# Nanobody substitutions against an ATP synthase delta/epsilon domain

The target is the ATP synthase F1 complex delta/epsilon subunit N-terminal domain-containing protein from the Patescibacteria group.

Target sequence: MLTCTITSAKETQEYKNIQSVTVPGISGAIQILSGHAEMFNLLNSGKVILEYTNKNKEEKEINNAQCYIANDKVTIIV

Starting nanobody, numbered sequentially along its chain: QVQLQESGGGLVQAGGSLRLSCAASAAISSFPLMGWYRQAPGKERAAAAAALGDDITEAADSVKGRFTISRDNAKNTVYLQMNSLKPEDTAVYYCAAFDRSGGPKTYWGQGTQVTVSS

Structure prediction before any mutation:
Amino acid sequence: MLTCTITSAKETQEYKNIQSVTVPGISGAIQILSGHAEMFNLLNSGKVILEYTNKNKEEKEINNAQCYIANDKVTIIV
Amino acid sequence: QVQLQESGGGLVQAGGSLRLSCAASAAISSFPLMGWYRQAPGKERAAAAAALGDDITEAADSVKGRFTISRDNAKNTVYLQMNSLKPEDTAVYYCAAFDRSGGPKTYWGQGTQVTVSS
Repeated sequence: MLTCTITSAKETQEYKNIQSVTVPGISGAIQILSGHAEMFNLLNSGKVILEYTNKNKEEKEINNAQCYIANDKVTIIV
Repeated sequence: QVQLQESGGGLVQAGGSLRLSCAASAAISSFPLMGWYRQAPGKERAAAAAALGDDITEAADSVKGRFTISRDNAKNTVYLQMNSLKPEDTAVYYCAAFDRSGGPKTYWGQGTQVTVSS
């Protein structure tokens, strides 16, 4: 399972029980699953897709952001 | 607590250049991920350029080829070289640093205004 955190200067939102996170990377969409190696990427404006372990999906719109992945955590810095 | 201080902003004519500096109160080697964000009037903040360590840099498509991020670890400073400036580059520019050592903490500067006149 993954945790996804979307954080800015003003607030942080945490999303738990995540099966996958799809982010709009500069070189194309990236799907992040549990066990992903440490990675950094800059993101384009677009949608972050959160798929929960119950198969529900949410979409979050973002502007250009930084993305950091480690230890089953996806941190998106907006 | 880490403090980031931007400098180098100002008024410049379209086609001109500016170099922004971001001085950190702690060694920037403690922040593998650093970046420059900007917020134009009436817009949401967006990342413009980012660096992972000393070698890997990326820039947003809107500034690619014009903006270059760099680091000087000896001076604890991150730079943003901005060339071929356009009026749409007018924004407050913020430096950000990501500290992964104790959890996902992000440090932000107070911002520096860049105004590009046509």

All structures and binding changes here are computed, and none is confirmed by measurement.

## The loops facing target Phe40 and Tyr68

Problem: With Leu33→Phe in CDR1 and Glu58→Ile in CDR2, predicted binding matches the starting design's. True or false?

Solution: False; it is far worse, with no reliable pose. Originally, Leu33 rests against target Phe40 and Gln66, while Glu58 hydrogen-bonds to the backbone of target Leu42. Isoleucine cannot make that bond, though either substitution could be responsible.

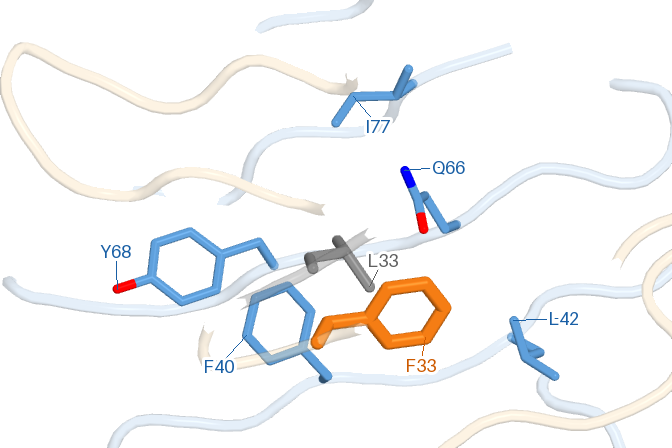
Leu33→Phe near target Phe40 and Gln66, with the old side chain gray, the new one orange and target residues blue. In every panel, a dashed line is a polar contact in that particular model; the description keeps to bonds found in a majority of the models.

Problem: What would you expect from Leu52→Tyr in CDR2 with Phe98→Leu in CDR3?

Solution: Expect stronger binding; this becomes the working design. Tyr52 keeps leucine's contact with target Phe40, reaches Tyr68 and hydrogen-bonds to Glu38. The smaller Leu98 retains target Tyr68 and Ile77 but gives up Thr75. Their individual contributions are unresolved.

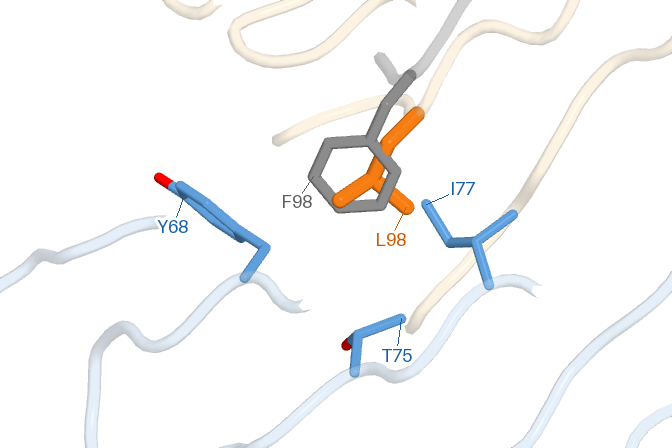
Phe98→Leu beside target Tyr68, Thr75 and Ile77.

Problem: Is complex formation favoured or disfavoured by Pro32→Trp with Leu33→Tyr in CDR1?

Solution: Disfavoured, in the prediction. Trp32 meets target Glu38 and Tyr68, where proline had no steady partner. Tyr33 hydrogen-bonds to target Gln66 and trades Phe40 for Ile77. The added contacts do not explain the loss.

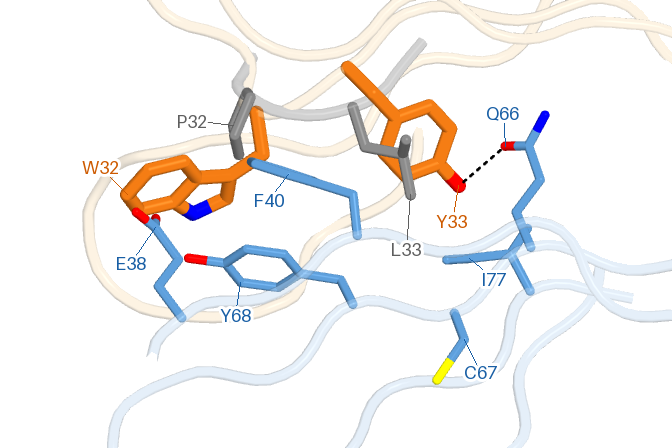
Pro32→Trp and Leu33→Tyr near target Glu38, Gln66 and Tyr68.

Problem: Is Gly103→Lys with Thr106→Lys in CDR3 an upgrade or a downgrade?

Solution: A predicted downgrade. The original residues hardly engage the target. Lys103 only grazes target Thr7 and Thr12, while Lys106 bonds to the Asn64 backbone and lies against Gln66, Ile77 and Val78. The nanobody docks differently, so these contacts do not simply add to the old ones.

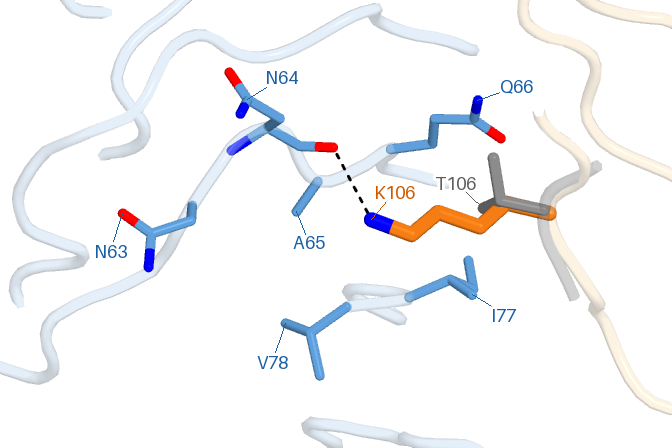
Thr106→Lys near target Asn64, Gln66 and Ile77, with the old binder overlaid on the new pose.

Problem: Leu33→Phe with Tyr52→Phe leaves predicted binding about equal to the working design's. True or false?

Solution: False; it is far worse. Phe33 adds target Ile77 to leucine's contacts. Phe52, lacking the hydroxyl, keeps target Phe40 but loses Tyr68 and the Glu38 bond. Every variant so far with a ring at 33 has declined, suggesting crowding, although none isolates it.

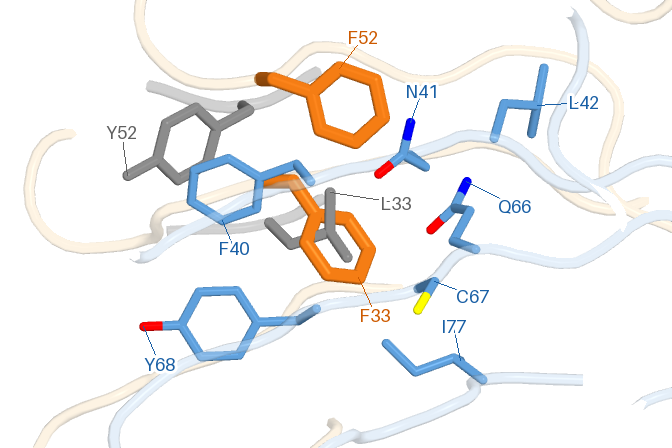
Leu33→Phe and Tyr52→Phe around target Phe40, Gln66 and Tyr68.

Problem: What should Leu33→Ala do alone?

Solution: Expect roughly unchanged binding, so the working design stays. Alanine still touches target Phe40 but no longer Gln66. Leucine's extra bulk apparently contributes little.

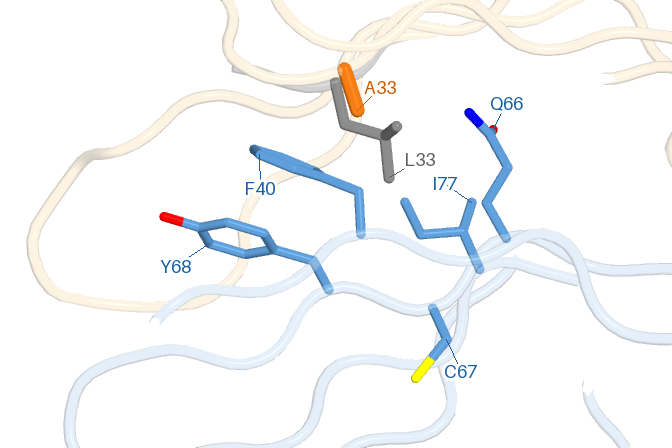
Leu33→Ala beside target Phe40 and Gln66.

Problem: Do Leu33→Ala, Tyr52→Phe and the CDR2 substitution Ile56→Arg together favour complex formation?

Solution: They are predicted to favour it, and all three enter the working design. Arg56 replaces isoleucine's packing against target Phe40 with a hydrogen bond to its backbone. Phe52 gives up target Glu38 and Tyr68 to sit against Phe40 and Asn41, while Ala33 makes only glancing contact.

Elsewhere, binder Leu98 shifts from target Ile77 to Phe40, and binder Arg45 gains a bond to the target's Val78 backbone. The interface seems to resettle, and no single substitution can take the credit.

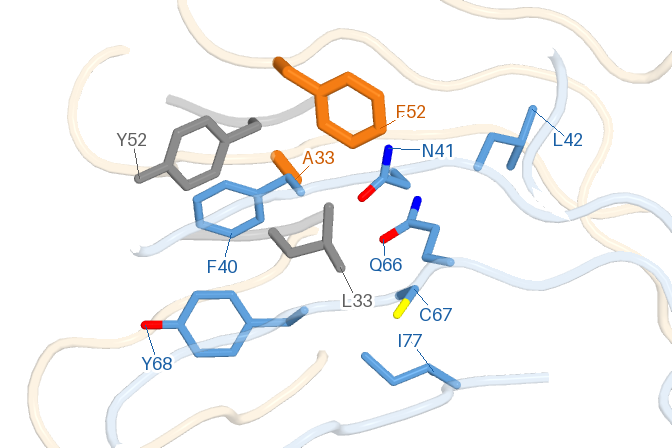
Tyr52→Phe and Leu33→Ala around target Phe40, Asn41 and Gln66.

## CDR3 and the CDR2 edge

Problem: Is Thr106→Tyr in CDR3 an upgrade or a downgrade?

Solution: Neither; it is a predicted sideways move and is not kept. The ring leans on target Ile77, which threonine only brushed, but this extra contact seems to matter little.

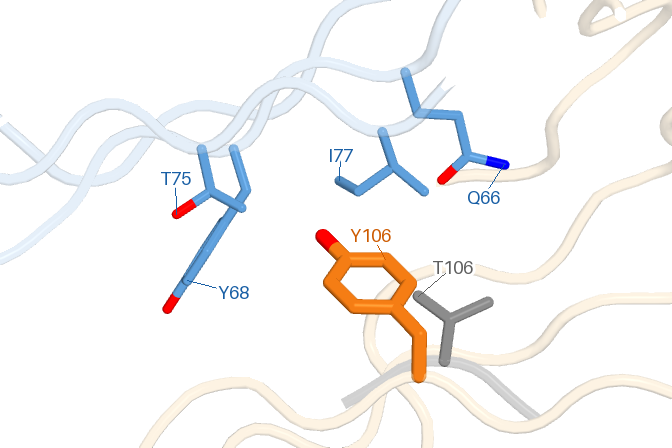
Thr106→Tyr beside target Ile77.

Problem: Phe52→Tyr, Glu58→Trp and Leu98→Glu together leave predicted binding about the same. True or false?

Solution: False; it is far worse, and no dependable pose emerges. Trp58 removes the carboxylate that bonded to the target's Leu42 backbone, and Glu98 puts charge where leucine met target Phe40 and Tyr68. Both are plausible causes; Tyr52 was tolerated earlier.

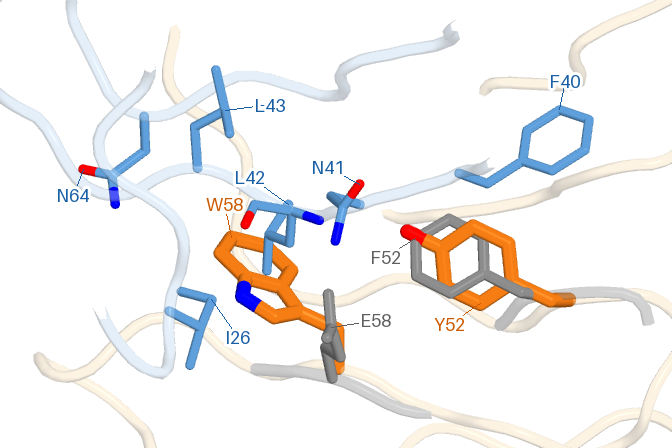
Phe52→Tyr and Glu58→Trp near target Phe40 and Leu42, with the variant overlaid on the working design's pose.

Problem: What would you expect from Pro104→Ile in CDR3?

Solution: Expect little change in binding; proline stays. Isoleucine keeps target Tyr68 but loses Thr75, and binder Leu98 slips off Tyr68. Another nonpolar side chain appears to serve about as well here.

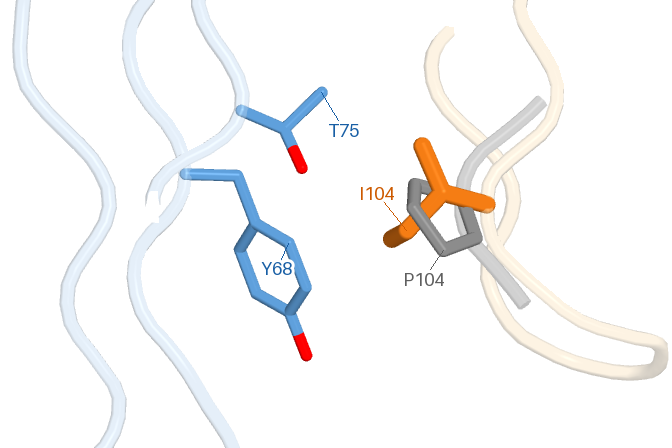
Pro104→Ile beside target Tyr68 and Thr75.

Problem: Is complex formation favoured or disfavoured by Arg56→Trp?

Solution: Disfavoured, by the computation. The bond to the target's Phe40 backbone disappears, and tryptophan finds no lasting contact. Binder Leu98 returns from target Phe40 to Ile77, and binder Arg45 loses its bond to target Val78. Arginine may therefore help hold the wider arrangement.

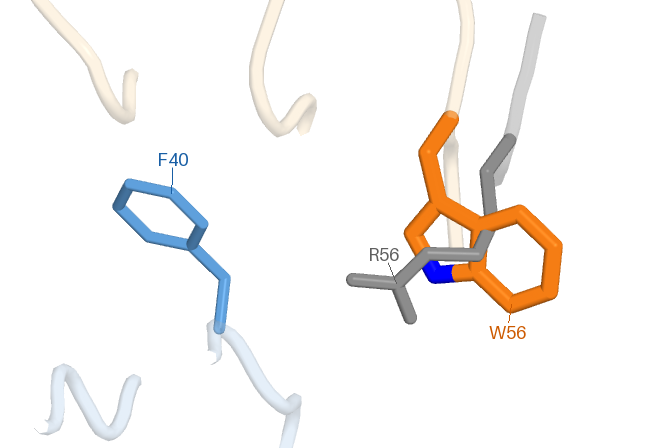
Arg56→Trp near target Phe40.

Problem: Is Pro104→Ser an upgrade or a downgrade?

Solution: A predicted downgrade. Proline lay against target Tyr68 and Thr75; serine merely skims Thr75. Binder Leu98 and Arg45 shift as they did with Trp56. Since isoleucine was tolerated, nonpolar contact with target Tyr68 probably matters more than proline's rigidity.

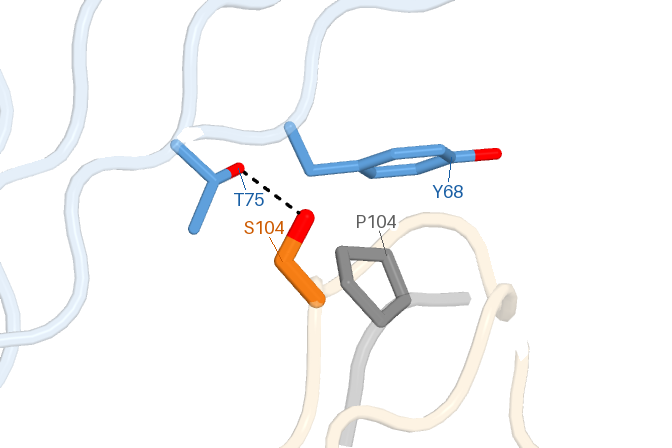
Pro104→Ser beside target Tyr68 and Thr75.

Problem: Arg56→Gly with Glu58→Leu is predicted to bind about as well as the working design. True or false?

Solution: False; the variant is far worse. Leu58 spreads across target Ile26, Phe40, Asn41 and Leu42, while Gly56 loses steady contact. The hydrogen bonds to the target's Phe40 and Leu42 backbone are both gone, and broader hydrophobic packing apparently cannot replace them.

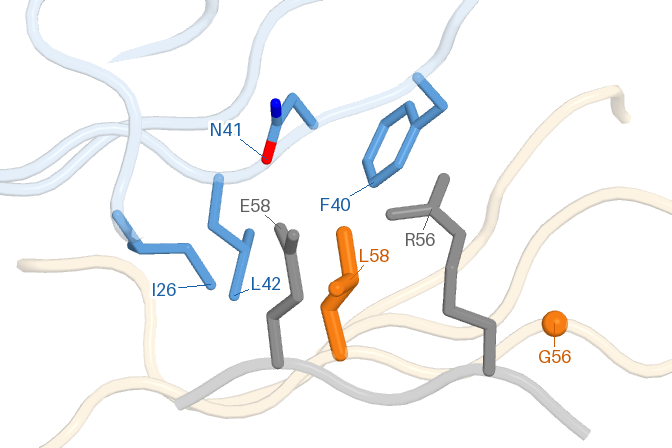
Arg56→Gly and Glu58→Leu near target Ile26, Phe40 and Leu42.

Problem: What should follow from combining Pro32→Ile, Glu58→Trp and Leu98→Tyr?

Solution: Expect much weaker binding, with no credible pose. In the working design, Pro32 and Leu98 both meet target Phe40, so larger replacements may crowd it. Glu58's bond is also removed again, a feature shared by several steep declines but never tested alone.

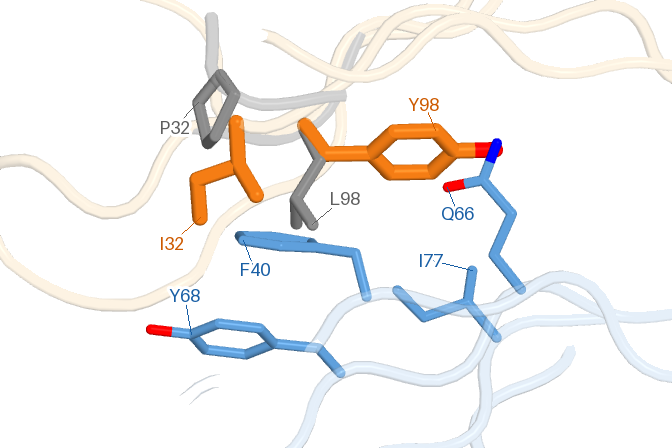
Pro32→Ile and Leu98→Tyr near target Phe40 and Tyr68, with the variant overlaid on the working design's pose.

## Around target Gln66 and Glu38

Problem: Is complex formation favoured or disfavoured by Gly35→Ser in CDR1?

Solution: Favoured, in the model, and Ser35 joins the working design. Glycine scarcely reached target Gln66, whereas serine hydrogen-bonds to it. A small hydroxyl probably satisfies the glutamine's amide without displacing neighbours.

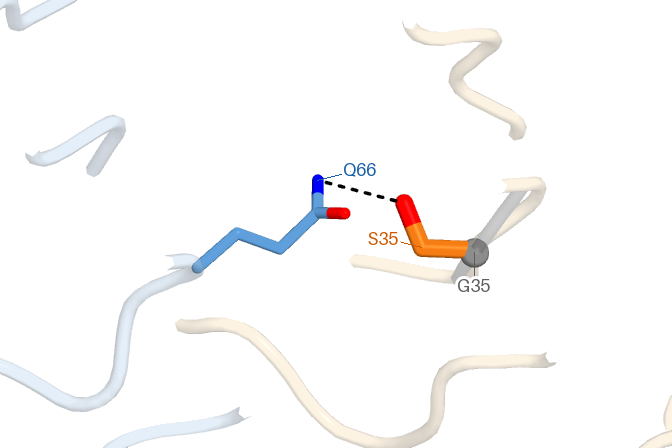
Gly35→Ser beside target Gln66.

Problem: Is Arg100→Asp in CDR3 an upgrade or a downgrade?

Solution: A predicted downgrade. Arginine forms a salt bridge with target Glu38 and lies along Phe40 and Tyr68. Aspartate hydrogen-bonds to target Tyr68, but loses Phe40 and brings negative charge close to Glu38, likely turning attraction into repulsion.

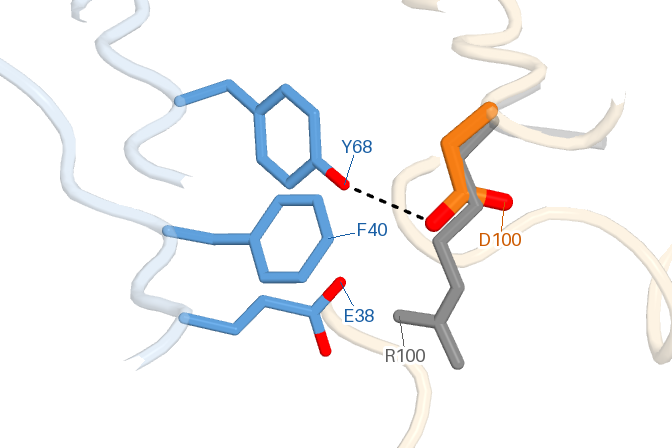
Arg100→Asp near target Glu38, Phe40 and Tyr68.

Problem: Ser35→Leu with Arg56→Lys leaves predicted binding about level. True or false?

Solution: False; it is far worse, and the pose is uncertain. Leucine cannot make serine's hydrogen bond to target Gln66 and may be too large. Lysine keeps the charge but may miss the target's Phe40 backbone. The two effects cannot be separated.

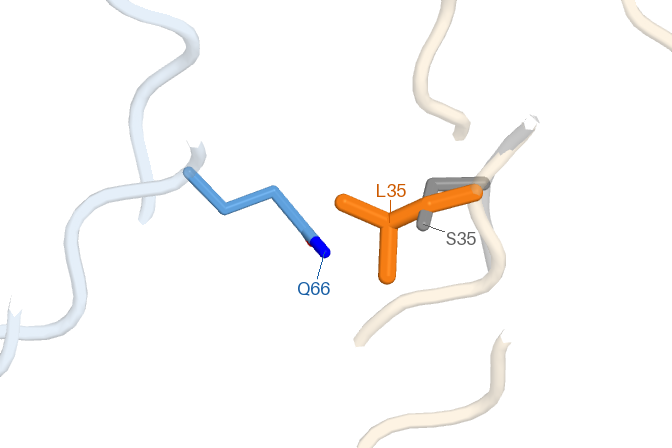
Ser35→Leu beside target Gln66, with the variant overlaid on the working design's pose.

Problem: What would you expect from Ser35→Gly with Leu98→Phe?

Solution: Expect weaker binding. Both Ser35 and the binder's framework Tyr37 lose their hydrogen bonds to the target's Gln66 side chain. Phe98 keeps target Phe40 but exchanges Tyr68 for Gln66 and Ile77. Serine helped alone, so its removal probably explains at least part of the decline.

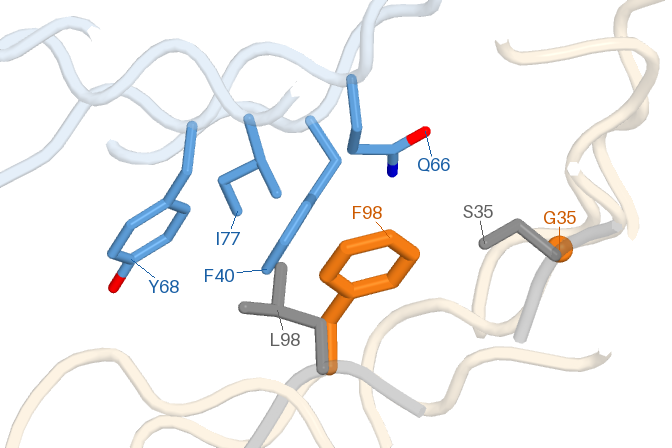
Ser35→Gly and Leu98→Phe near target Phe40, Gln66 and Ile77.

## What the target wants

The best design carries Leu33→Ala, Gly35→Ser, Leu52→Phe, Ile56→Arg and Phe98→Leu. It is predicted to bind far better than the start, with a confidently modelled interface.

Final sequence: QVQLQESGGGLVQAGGSLRLSCAASAAISSFPAMSWYRQAPGKERAAAAAAFGDDRTEAADSVKGRFTISRDNAKNTVYLQMNSLKPEDTAVYYCAALDRSGGPKTYWGQGTQVTVSS

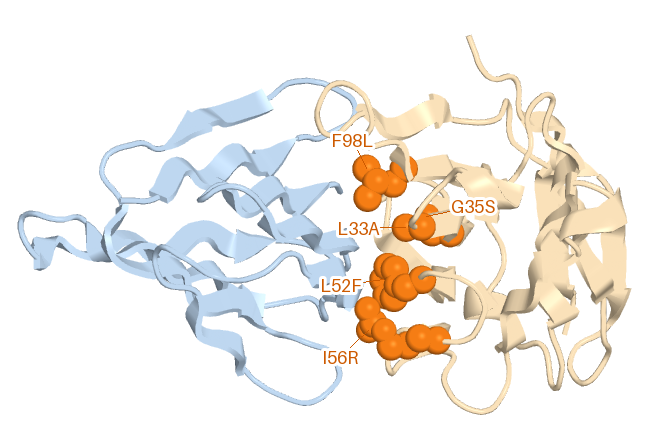
The final complex, with the target pale blue, the binder pale orange and side chains that differ from the start as orange spheres.

The predictions favour nonpolar packing around target Phe40 and Tyr68, supplied by binder Pro32, Phe52, Leu98 and Pro104. Position 33 can be small, and position 104 accepts isoleucine.

They also favour well-placed polar groups: binder Arg56 and Glu58 for the target's Phe40 and Leu42 backbone, Ser35 for target Gln66, and Arg100 for target Glu38. The unaltered framework carries the rest, with binder Tyr37 against target Gln66, Ile77 and Val78, and binder Glu44, Arg45 and Ala47 bonding through their backbone to target Asn63 and Asn64.

The single substitutions argue against tryptophan at 56, aspartate at 100 and serine at 104. Combined variants suggest, less firmly, avoiding rings at 33 and 98, bulk at 35 and hydrophobic replacements for Glu58. Extra contact alone does not reliably improve predicted binding, especially when it costs a hydrogen bond to the target's backbone.